# Substitutions in a nanobody against a histidine kinase

The target was a histidine kinase from Thalassorhabdomicrobium marisediminis, possibly a single domain of it.

Target sequence: MQFSGKVEFGKLQNALDKMHFAITISNLSAPDQPLVYFNPAFQTLTGATAEHLGQNCRFLQGDTENDAARAEIRTALTEKRPTLVVLKNVHQQSGELFHNLLMLEHVGVYENAPELAVGTQFGLLPEELNDMDLPDGQVRHSVVAQVADTILRTRLQRRRIASDTAVRLLQSWSIMAAQPGPA

Starting nanobody, numbered sequentially along the chain: QVQLQESGGGLVQAGGSLRLSCAVSGSGFEILIMDWYRQAPGKQRELVASLILGEFTRYADSVKGRFTITRDNAKNTVYLQMNSLKPEDTAVYYCHAVAVADDDPEDPDQYWGQGTQVTVSS

A model of the two together, with the target as the first chain:
Amino acid sequence: MQFSGKVEFGKLQNALDKMHFAITISNLSAPDQPLVYFNPAFQTLTGATAEHLGQNCRFLQGDTENDAARAEIRTALTEKRPTLVVLKNVHQQSGELFHNLLMLEHVGVYENAPELAVGTQFGLLPEELNDMDLPDGQVRHSVVAQVADTILRTRLQRRRIASDTAVRLLQSWSIMAAQPGPA
Amino acid sequence: QVQLQESGGGLVQAGGSLRLSCAVSGSGFEILIMDWYRQAPGKQRELVASLILGEFTRYADSVKGRFTITRDNAKNTVYLQMNSLKPEDTAVYYCHAVAVADDDPEDPDQYWGQGTQVTVSS
């Protein structure tokens, strides 16, 4: 789903729409960094609708506490470095709380294109949350714990590949968009 | 599972041409990105060329205008045509893919070939 009249993605939109992981694009050159695109996977994850285009992603946060993650996002975008944070978000249709693993990266633009941020988002699974909420002093010490850690690292690796894919798609578009069209 | 096999490497005179092939095998996958990387002795592996979603091409500055990445969908093969070769192009060339499995489309993964040696003599 694309915010019409602001940024035209053309063929890139078809590719992003088909991705099975949640992708957002924000315009960093506009006030308050509005969403200019998100795909169907993002809608499924978050309950977002067309009304949310043109808004900052904070609409997902409700009353949740995300101050440290928001501060990291601001710093990373200013420094133009990739970042990974966990946000507490509210599903926009069901109202359920969920943990959103966000990988965010600034995509450099050339002279004639806006500066953009690409986000990919993943809902954390219960076992990922259990690792974060373990009882006091308890560290799993077993073959089961080692298998669980391996699974989580493999999932994180694949999520990084998904994020890198989205970034590389947008970088290719940004380079093409910076080129003059035919006369 | 995606499997990649490179071929077409060898010894070639400077100024010559060589075409590398990367045969893609396996079923139940969608390829998102096909890359060629290279690694010269003592150096880090570097990206040389990319074919993204079968449409968008990118090249390292050092090879622009000399190298071309293409895909033959009927043969499920990706090529790297290397023209005007220089001794600095000497390296092991690797095929690389980012793909999603049909039964796990939310989690792309990456796959590497074993590499093929290209040696450009002066």

All structures and effects on binding here were computed by a structure prediction model, so they are plausible estimates rather than measurements.

## Aspartate 107 to alanine

Changing aspartate 107 to alanine in the nanobody's CDR3 left predicted affinity about the same. Asp107 had rested against the target's Arg158, and Ala107 kept that contact while adding a backbone hydrogen bond to it. The negative charge therefore seemed dispensable. The starting design remained the parent.

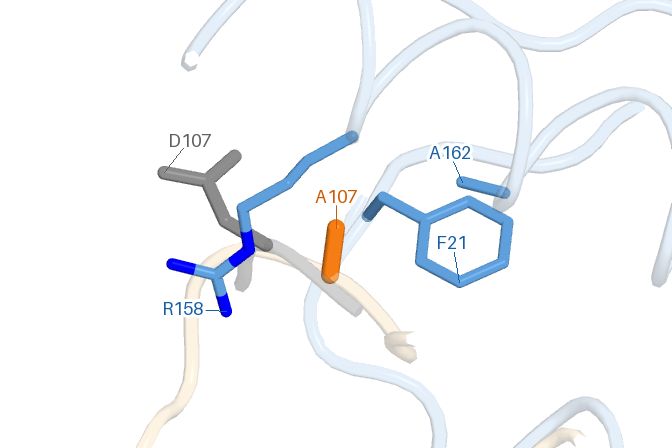
Aspartate 107 to alanine, with the old side chain in gray, the new one in orange, and target residues Phe21, Arg158 and Ala162 in blue. In every panel, a dashed line is a polar contact in that particular model; the text follows the consensus of the predictions, so the two can differ.

## Glutamate 106 to tyrosine

The candidate with glutamate 106 to tyrosine, also in CDR3, was expected to bind about as well as the parent and was set aside. Both side chains lay against the target's His20, which suggested that this contact tolerated quite different chemistry.

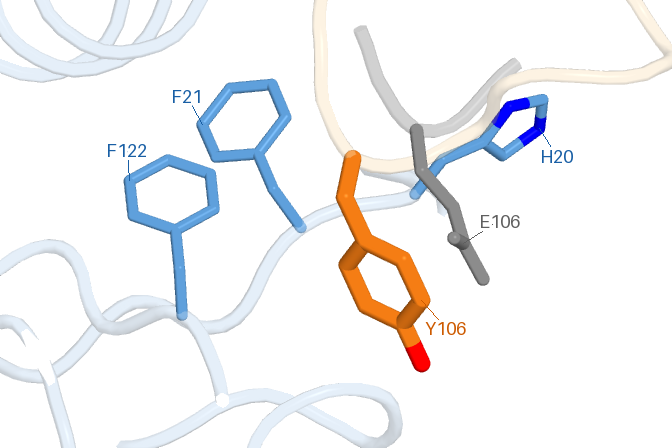
Glutamate 106 to tyrosine, with target residues His20, Phe21 and Phe122.

## Aspartate 35 to asparagine

With aspartate 35 to asparagine in CDR1, predicted affinity fell sharply. Asp35 had formed a salt bridge with the target's Arg168, whereas the candidate could not be placed reliably on the target. Asparagine is nearly the same size as aspartate but neutral, so the missing charge was the likely cause.

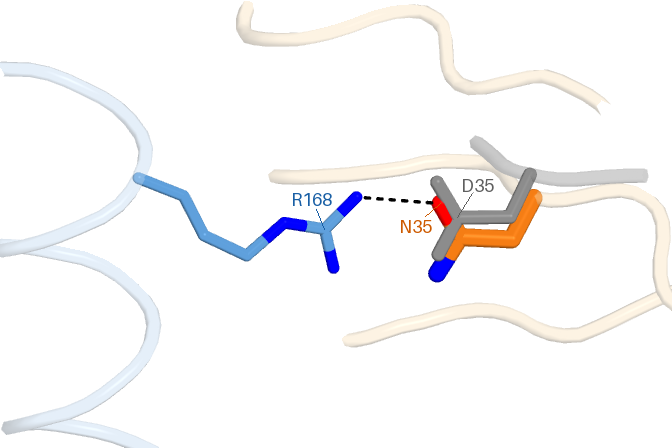
Aspartate 35 to asparagine, with the target's Arg168.

## Leucine 32 to glutamate

Changing leucine 32 to glutamate in CDR1 was expected to give a weaker binder. Leu32 had only grazed the target's Met19 and Thr165, and Glu32 made similarly light contact with Ala15 and Leu169 as the nanobody settled into a different position. The binder's Val100 gained contact with Met19, but its Asp104 lost a salt bridge to the target's Arg158 and its Asp109 lost packing there. A charge may have been unwelcome beside this largely nonpolar patch.

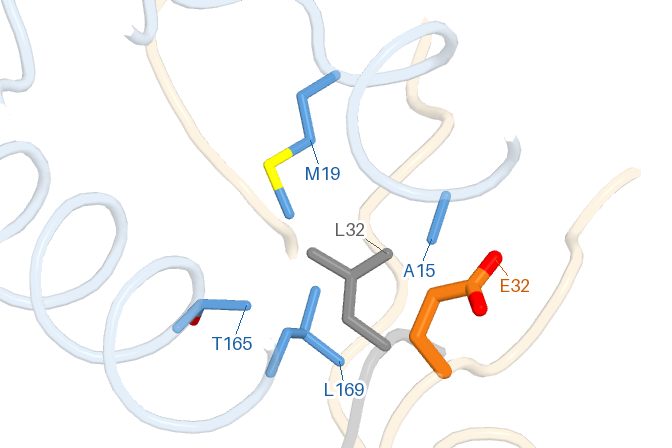
Leucine 32 to glutamate, with target residues Ala15, Met19, Thr165 and Leu169.

## Isoleucine 33 to glutamate

Predicted affinity hardly moved with isoleucine 33 to glutamate in CDR1, and the parent was retained. Ile33 had leaned on the target's Thr165 and Arg168. Glu33 made a hydrogen bond to the first and a salt bridge to the second, while the binder's Phe56 and Thr57 gained contacts elsewhere. However, Arg168 lost its salt bridge with the binder's Asp35 and its hydrogen bond with Ser50. One acid apparently replaced another as the arginine's partner, for no net benefit.

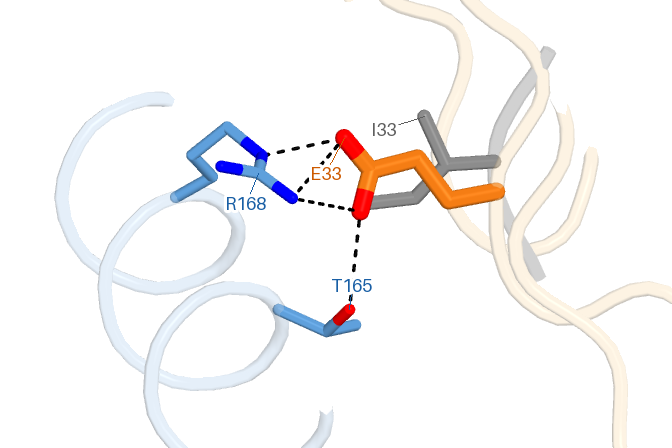
Isoleucine 33 to glutamate, with target residues Thr165 and Arg168.

## Aspartate 107 to glutamine

Changing aspartate 107 to glutamine raised predicted affinity, and this candidate became the parent. Gln107 kept the contact with the target's Arg158, added a backbone hydrogen bond to it, and reached the neighbouring Arg159. Alanine had also removed the charge and made that bond, without benefit, so the longer reach of glutamine was the more plausible explanation.

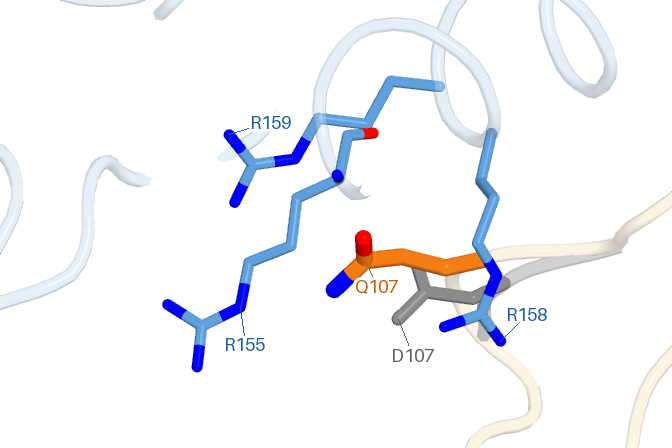
Aspartate 107 to glutamine, with target residues Arg155, Arg158 and Arg159.

## Isoleucine 52 to histidine

In CDR2, isoleucine 52 to histidine made little difference to predicted affinity and was not kept. His52 preserved the packing against the target's Arg168 and Leu169 and added a hydrogen bond to Ser172. The binder's Glu30 gained a salt bridge with the target's Lys18, while the binder's Ile33 and Leu53 exchanged some old contacts for new ones. Gains and losses seemed to cancel.

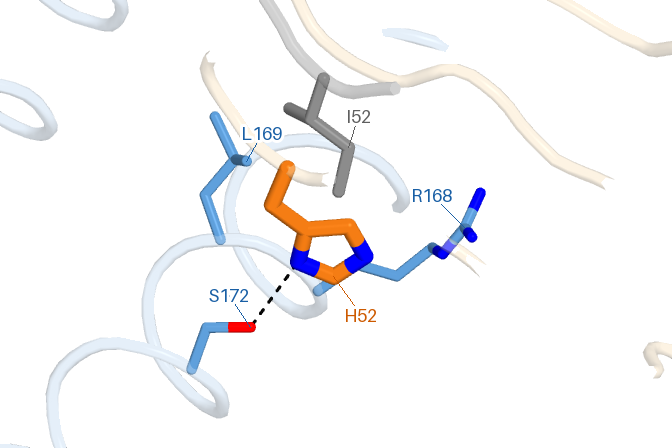
Isoleucine 52 to histidine, with target residues Arg168, Leu169 and Ser172.

## Glutamate 55 to proline

The candidate carrying glutamate 55 to proline in CDR2 was expected to be a weaker binder. In both parent and candidate, this position only brushed the target's Lys11. Yet the nanobody moved, and despite new CDR1 contacts, its Ile52 left the target's Arg168 and its Leu53 left Ala15 and Met19. Proline restricts the backbone and may have disturbed how the loop presented these neighbours.

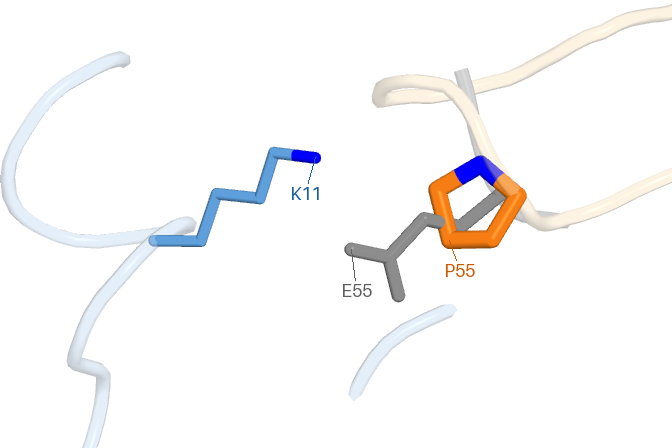
Glutamate 55 to proline, with the target's Lys11 and the parent superimposed on the candidate's pose.

## Valine 98 to tyrosine

Predicted affinity fell with valine 98 to tyrosine in CDR3. Val98 had touched the target's Ile161, and Tyr98 also reached Thr165 and hydrogen-bonded to Asp164. The nanobody was repositioned, however, gaining some CDR1 contacts while its Ile33 lost Thr165 and its Ile52 lost the target's Arg168 and Leu169. The large ring probably won its own contacts at the expense of the overall fit.

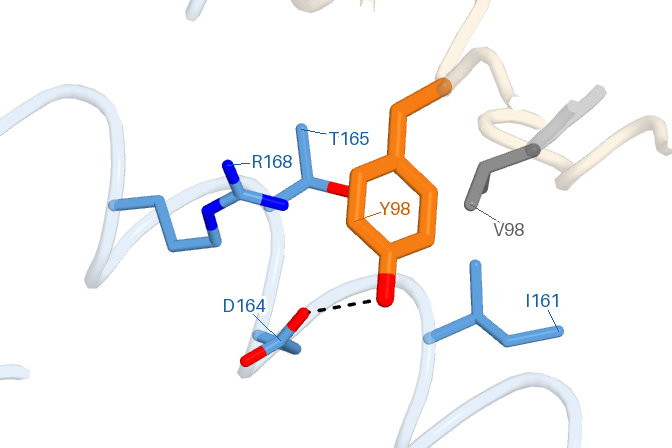
Valine 98 to tyrosine, with target residues Ile161, Asp164, Thr165 and Arg168.

## Aspartate 35 to asparagine, alongside Gln107

Tried again in the parent carrying Gln107, aspartate 35 to asparagine was expected to give a far weaker binder. This time Asn35 was modelled with a hydrogen bond to the target's Arg168 in place of the salt bridge. The binder's Glu30 and Glu55 gained salt bridges elsewhere, while its Ile33, Ile52 and Leu53 each lost packing. A neutral hydrogen bond apparently could not stand in for the charge pair.

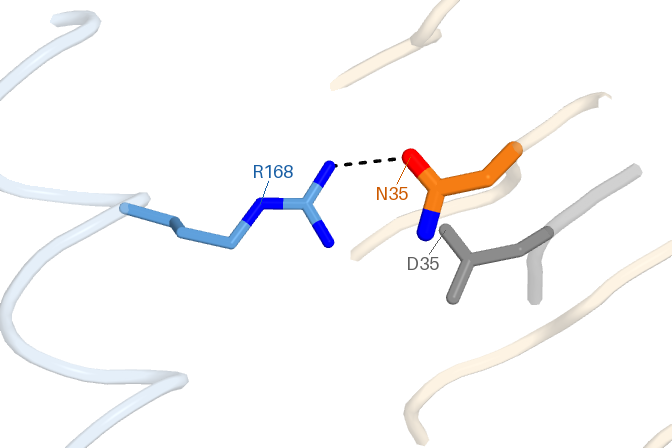
Aspartate 35 to asparagine, drawn with the target's Arg168.

## Leucine 32 to asparagine

A large fall in predicted affinity followed the substitution of leucine 32 to asparagine. In this parent, Leu32 sat against the target's Thr165. No dependable arrangement emerged for the candidate, so its contacts could not explain the loss. Still, both a charged and a neutral polar replacement had now fared poorly, suggesting a preference for a hydrophobic side chain.

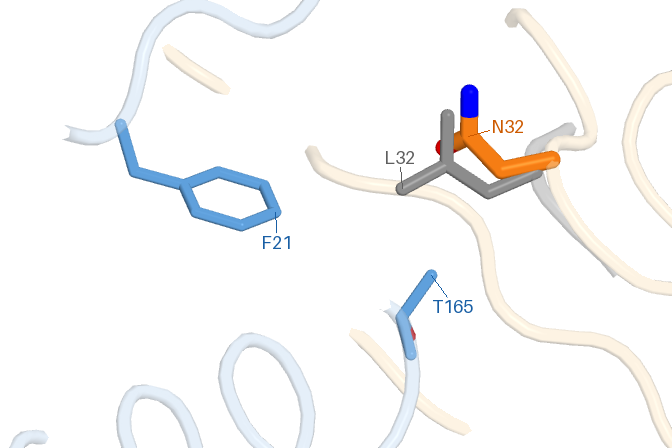
Leucine 32 to asparagine, with the candidate superimposed on the parent's pose beside target residues Phe21 and Thr165.

## Arginine 58 to phenylalanine

With arginine 58 to phenylalanine in CDR2, the candidate was expected to be a stronger binder and became the parent. Arg58 had lain against the target's Ser172 and hydrogen-bonded to it, whereas Phe58 only skimmed that residue. Meanwhile, the binder's Phe56 gained contact with the target's Trp173. The benefit may have come from this neighbouring aromatic packing, or from removing a positive charge near a basic surface.

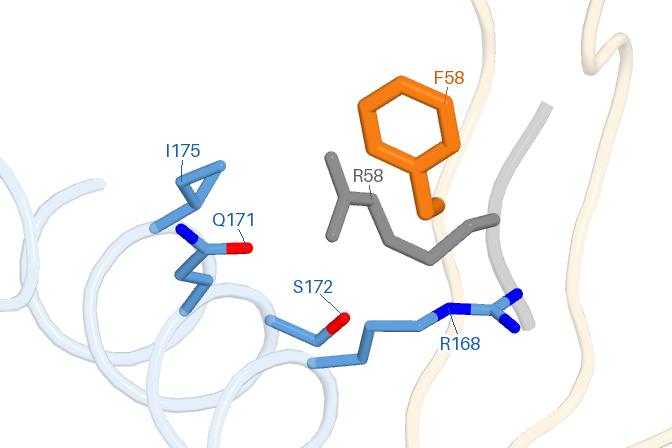
Arginine 58 to phenylalanine, with target residues Arg168, Gln171, Ser172 and Ile175.

## Glutamine 107 to arginine

Changing glutamine 107 to arginine lowered predicted affinity steeply. Arg107 still touched the target's Arg158, but lost the backbone hydrogen bond and brought its positive charge close to the target's Arg155. The binder's Leu32 also lost contact with the target's Met19. Repulsion was the likeliest cause, since the acidic and neutral residues tried here had all been tolerated.

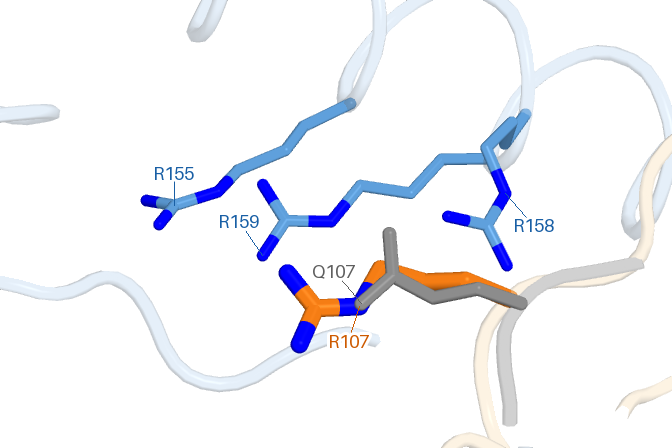
Glutamine 107 to arginine, with target residues Arg155, Arg158 and Arg159.

## Proline 108 to serine

A much weaker binder was predicted for proline 108 to serine in CDR3. Pro108 had nestled against the target's Phe21, Ile161 and Ala162, with a backbone hydrogen bond to Arg158. Ser108 retained only Ile161 and Ala162, and the binder's Leu32 and Glu106 lost contacts too. The proline ring probably both filled a nonpolar site and held the loop in shape, which a small, flexible, polar serine would do poorly.

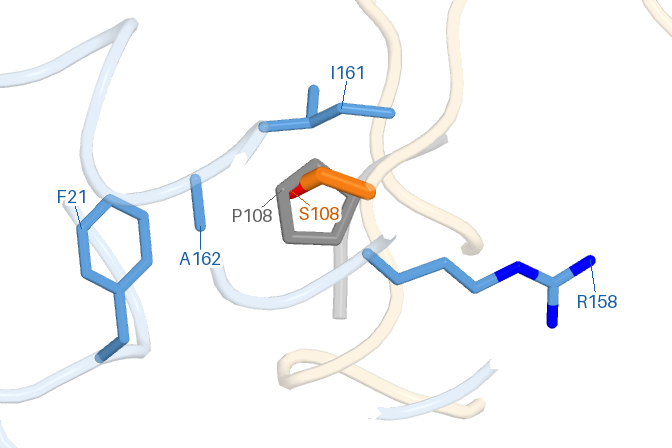
Proline 108 to serine, with target residues Phe21, Arg158, Ile161 and Ala162.

## Phenylalanine 56 to tyrosine

Predicted affinity dropped with phenylalanine 56 to tyrosine in CDR2. Phe56 had fitted among the target's Lys11, Leu12, Leu169, Trp173 and Met176, whereas Tyr56 touched just Ser172 and Met176. The binder's Val98 also lost the target's Ile161. Burying a hydroxyl in mostly hydrophobic surroundings is costly, which may have displaced the ring.

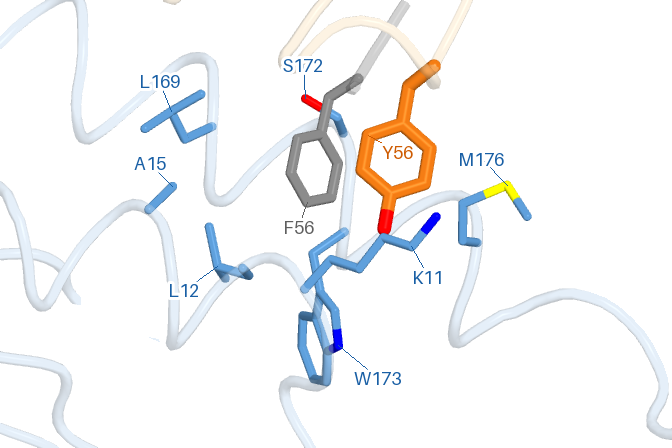
Phenylalanine 56 to tyrosine, with target residues Lys11, Leu12, Ala15, Leu169, Ser172, Trp173 and Met176.

## Glutamine 110 to leucine

The substitution of glutamine 110 to leucine in CDR3 left predicted affinity essentially unchanged and was not carried forward. Either side chain lay against the target's Ile161, although the binder's Val98 lost its own contact with that residue in the candidate. Extra hydrophobicity here seemed to offer no net gain.

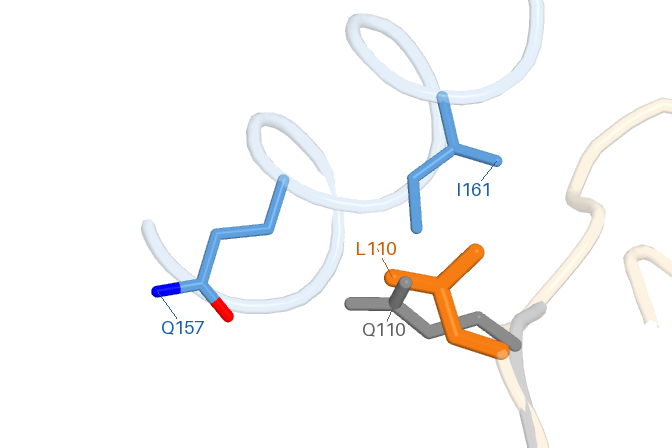
Glutamine 110 to leucine, with target residues Gln157 and Ile161.

## Leucine 53 to methionine

Predicted affinity rose with leucine 53 to methionine in CDR2, and the substitution was kept. Met53 preserved leucine's contacts with the target's Ala15, Met19 and Leu169 and extended to Lys18, although the binder's Leu32 lost Met19. The longer, unbranched side chain probably followed this helical surface more closely.

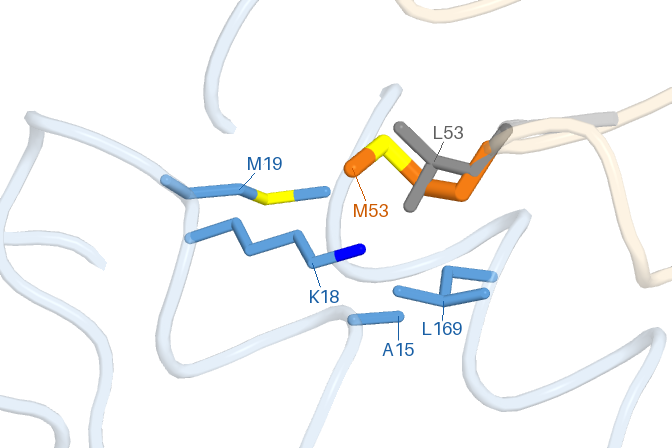
Leucine 53 to methionine, with target residues Ala15, Lys18, Met19 and Leu169.

## The final design and what the target wanted

The best design combined aspartate 107 to glutamine, arginine 58 to phenylalanine and leucine 53 to methionine. It was expected to be a far stronger binder than the starting nanobody, and its interface was predicted with confidence. In this model Phe58 rested against the target's Ile175. Gln107 touched the target's Arg158 but no longer Arg159, leaving the reason for its advantage uncertain.

Final sequence: QVQLQESGGGLVQAGGSLRLSCAVSGSGFEILIMDWYRQAPGKQRELVASLIMGEFTFYADSVKGRFTITRDNAKNTVYLQMNSLKPEDTAVYYCHAVAVADDDPEQPDQYWGQGTQVTVSS

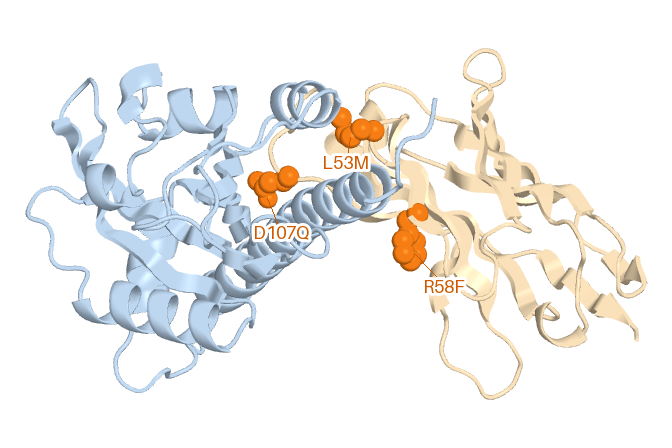
The whole final complex, with the target in pale blue, the binder in pale orange, and side chains that differ from the start as orange spheres.

The predictions favored a largely hydrophobic interface with an acidic partner for the target's Arg168, supplied by the binder's Asp35. In CDR1 they also preferred nonpolar Leu32. In CDR2 they favored flexible Met53, Phe56 without a hydroxyl, and phenylalanine over arginine at position 58. In CDR3 they favored compact Val98 against the target's Ile161, rigid Pro108 against its Phe21, and neutral Gln107 beside its arginines. Binder positions 33, 52, 106 and 110 each accepted the one alternative tried, without benefit.

The predictions argued against neutralizing binder position 35, placing a positive charge at 107, adding polarity at 32, 56 or 108, and introducing proline at 55 or a bulky ring at 98. A new hydrogen bond or salt bridge often brought no predicted gain when existing contacts were lost along with it.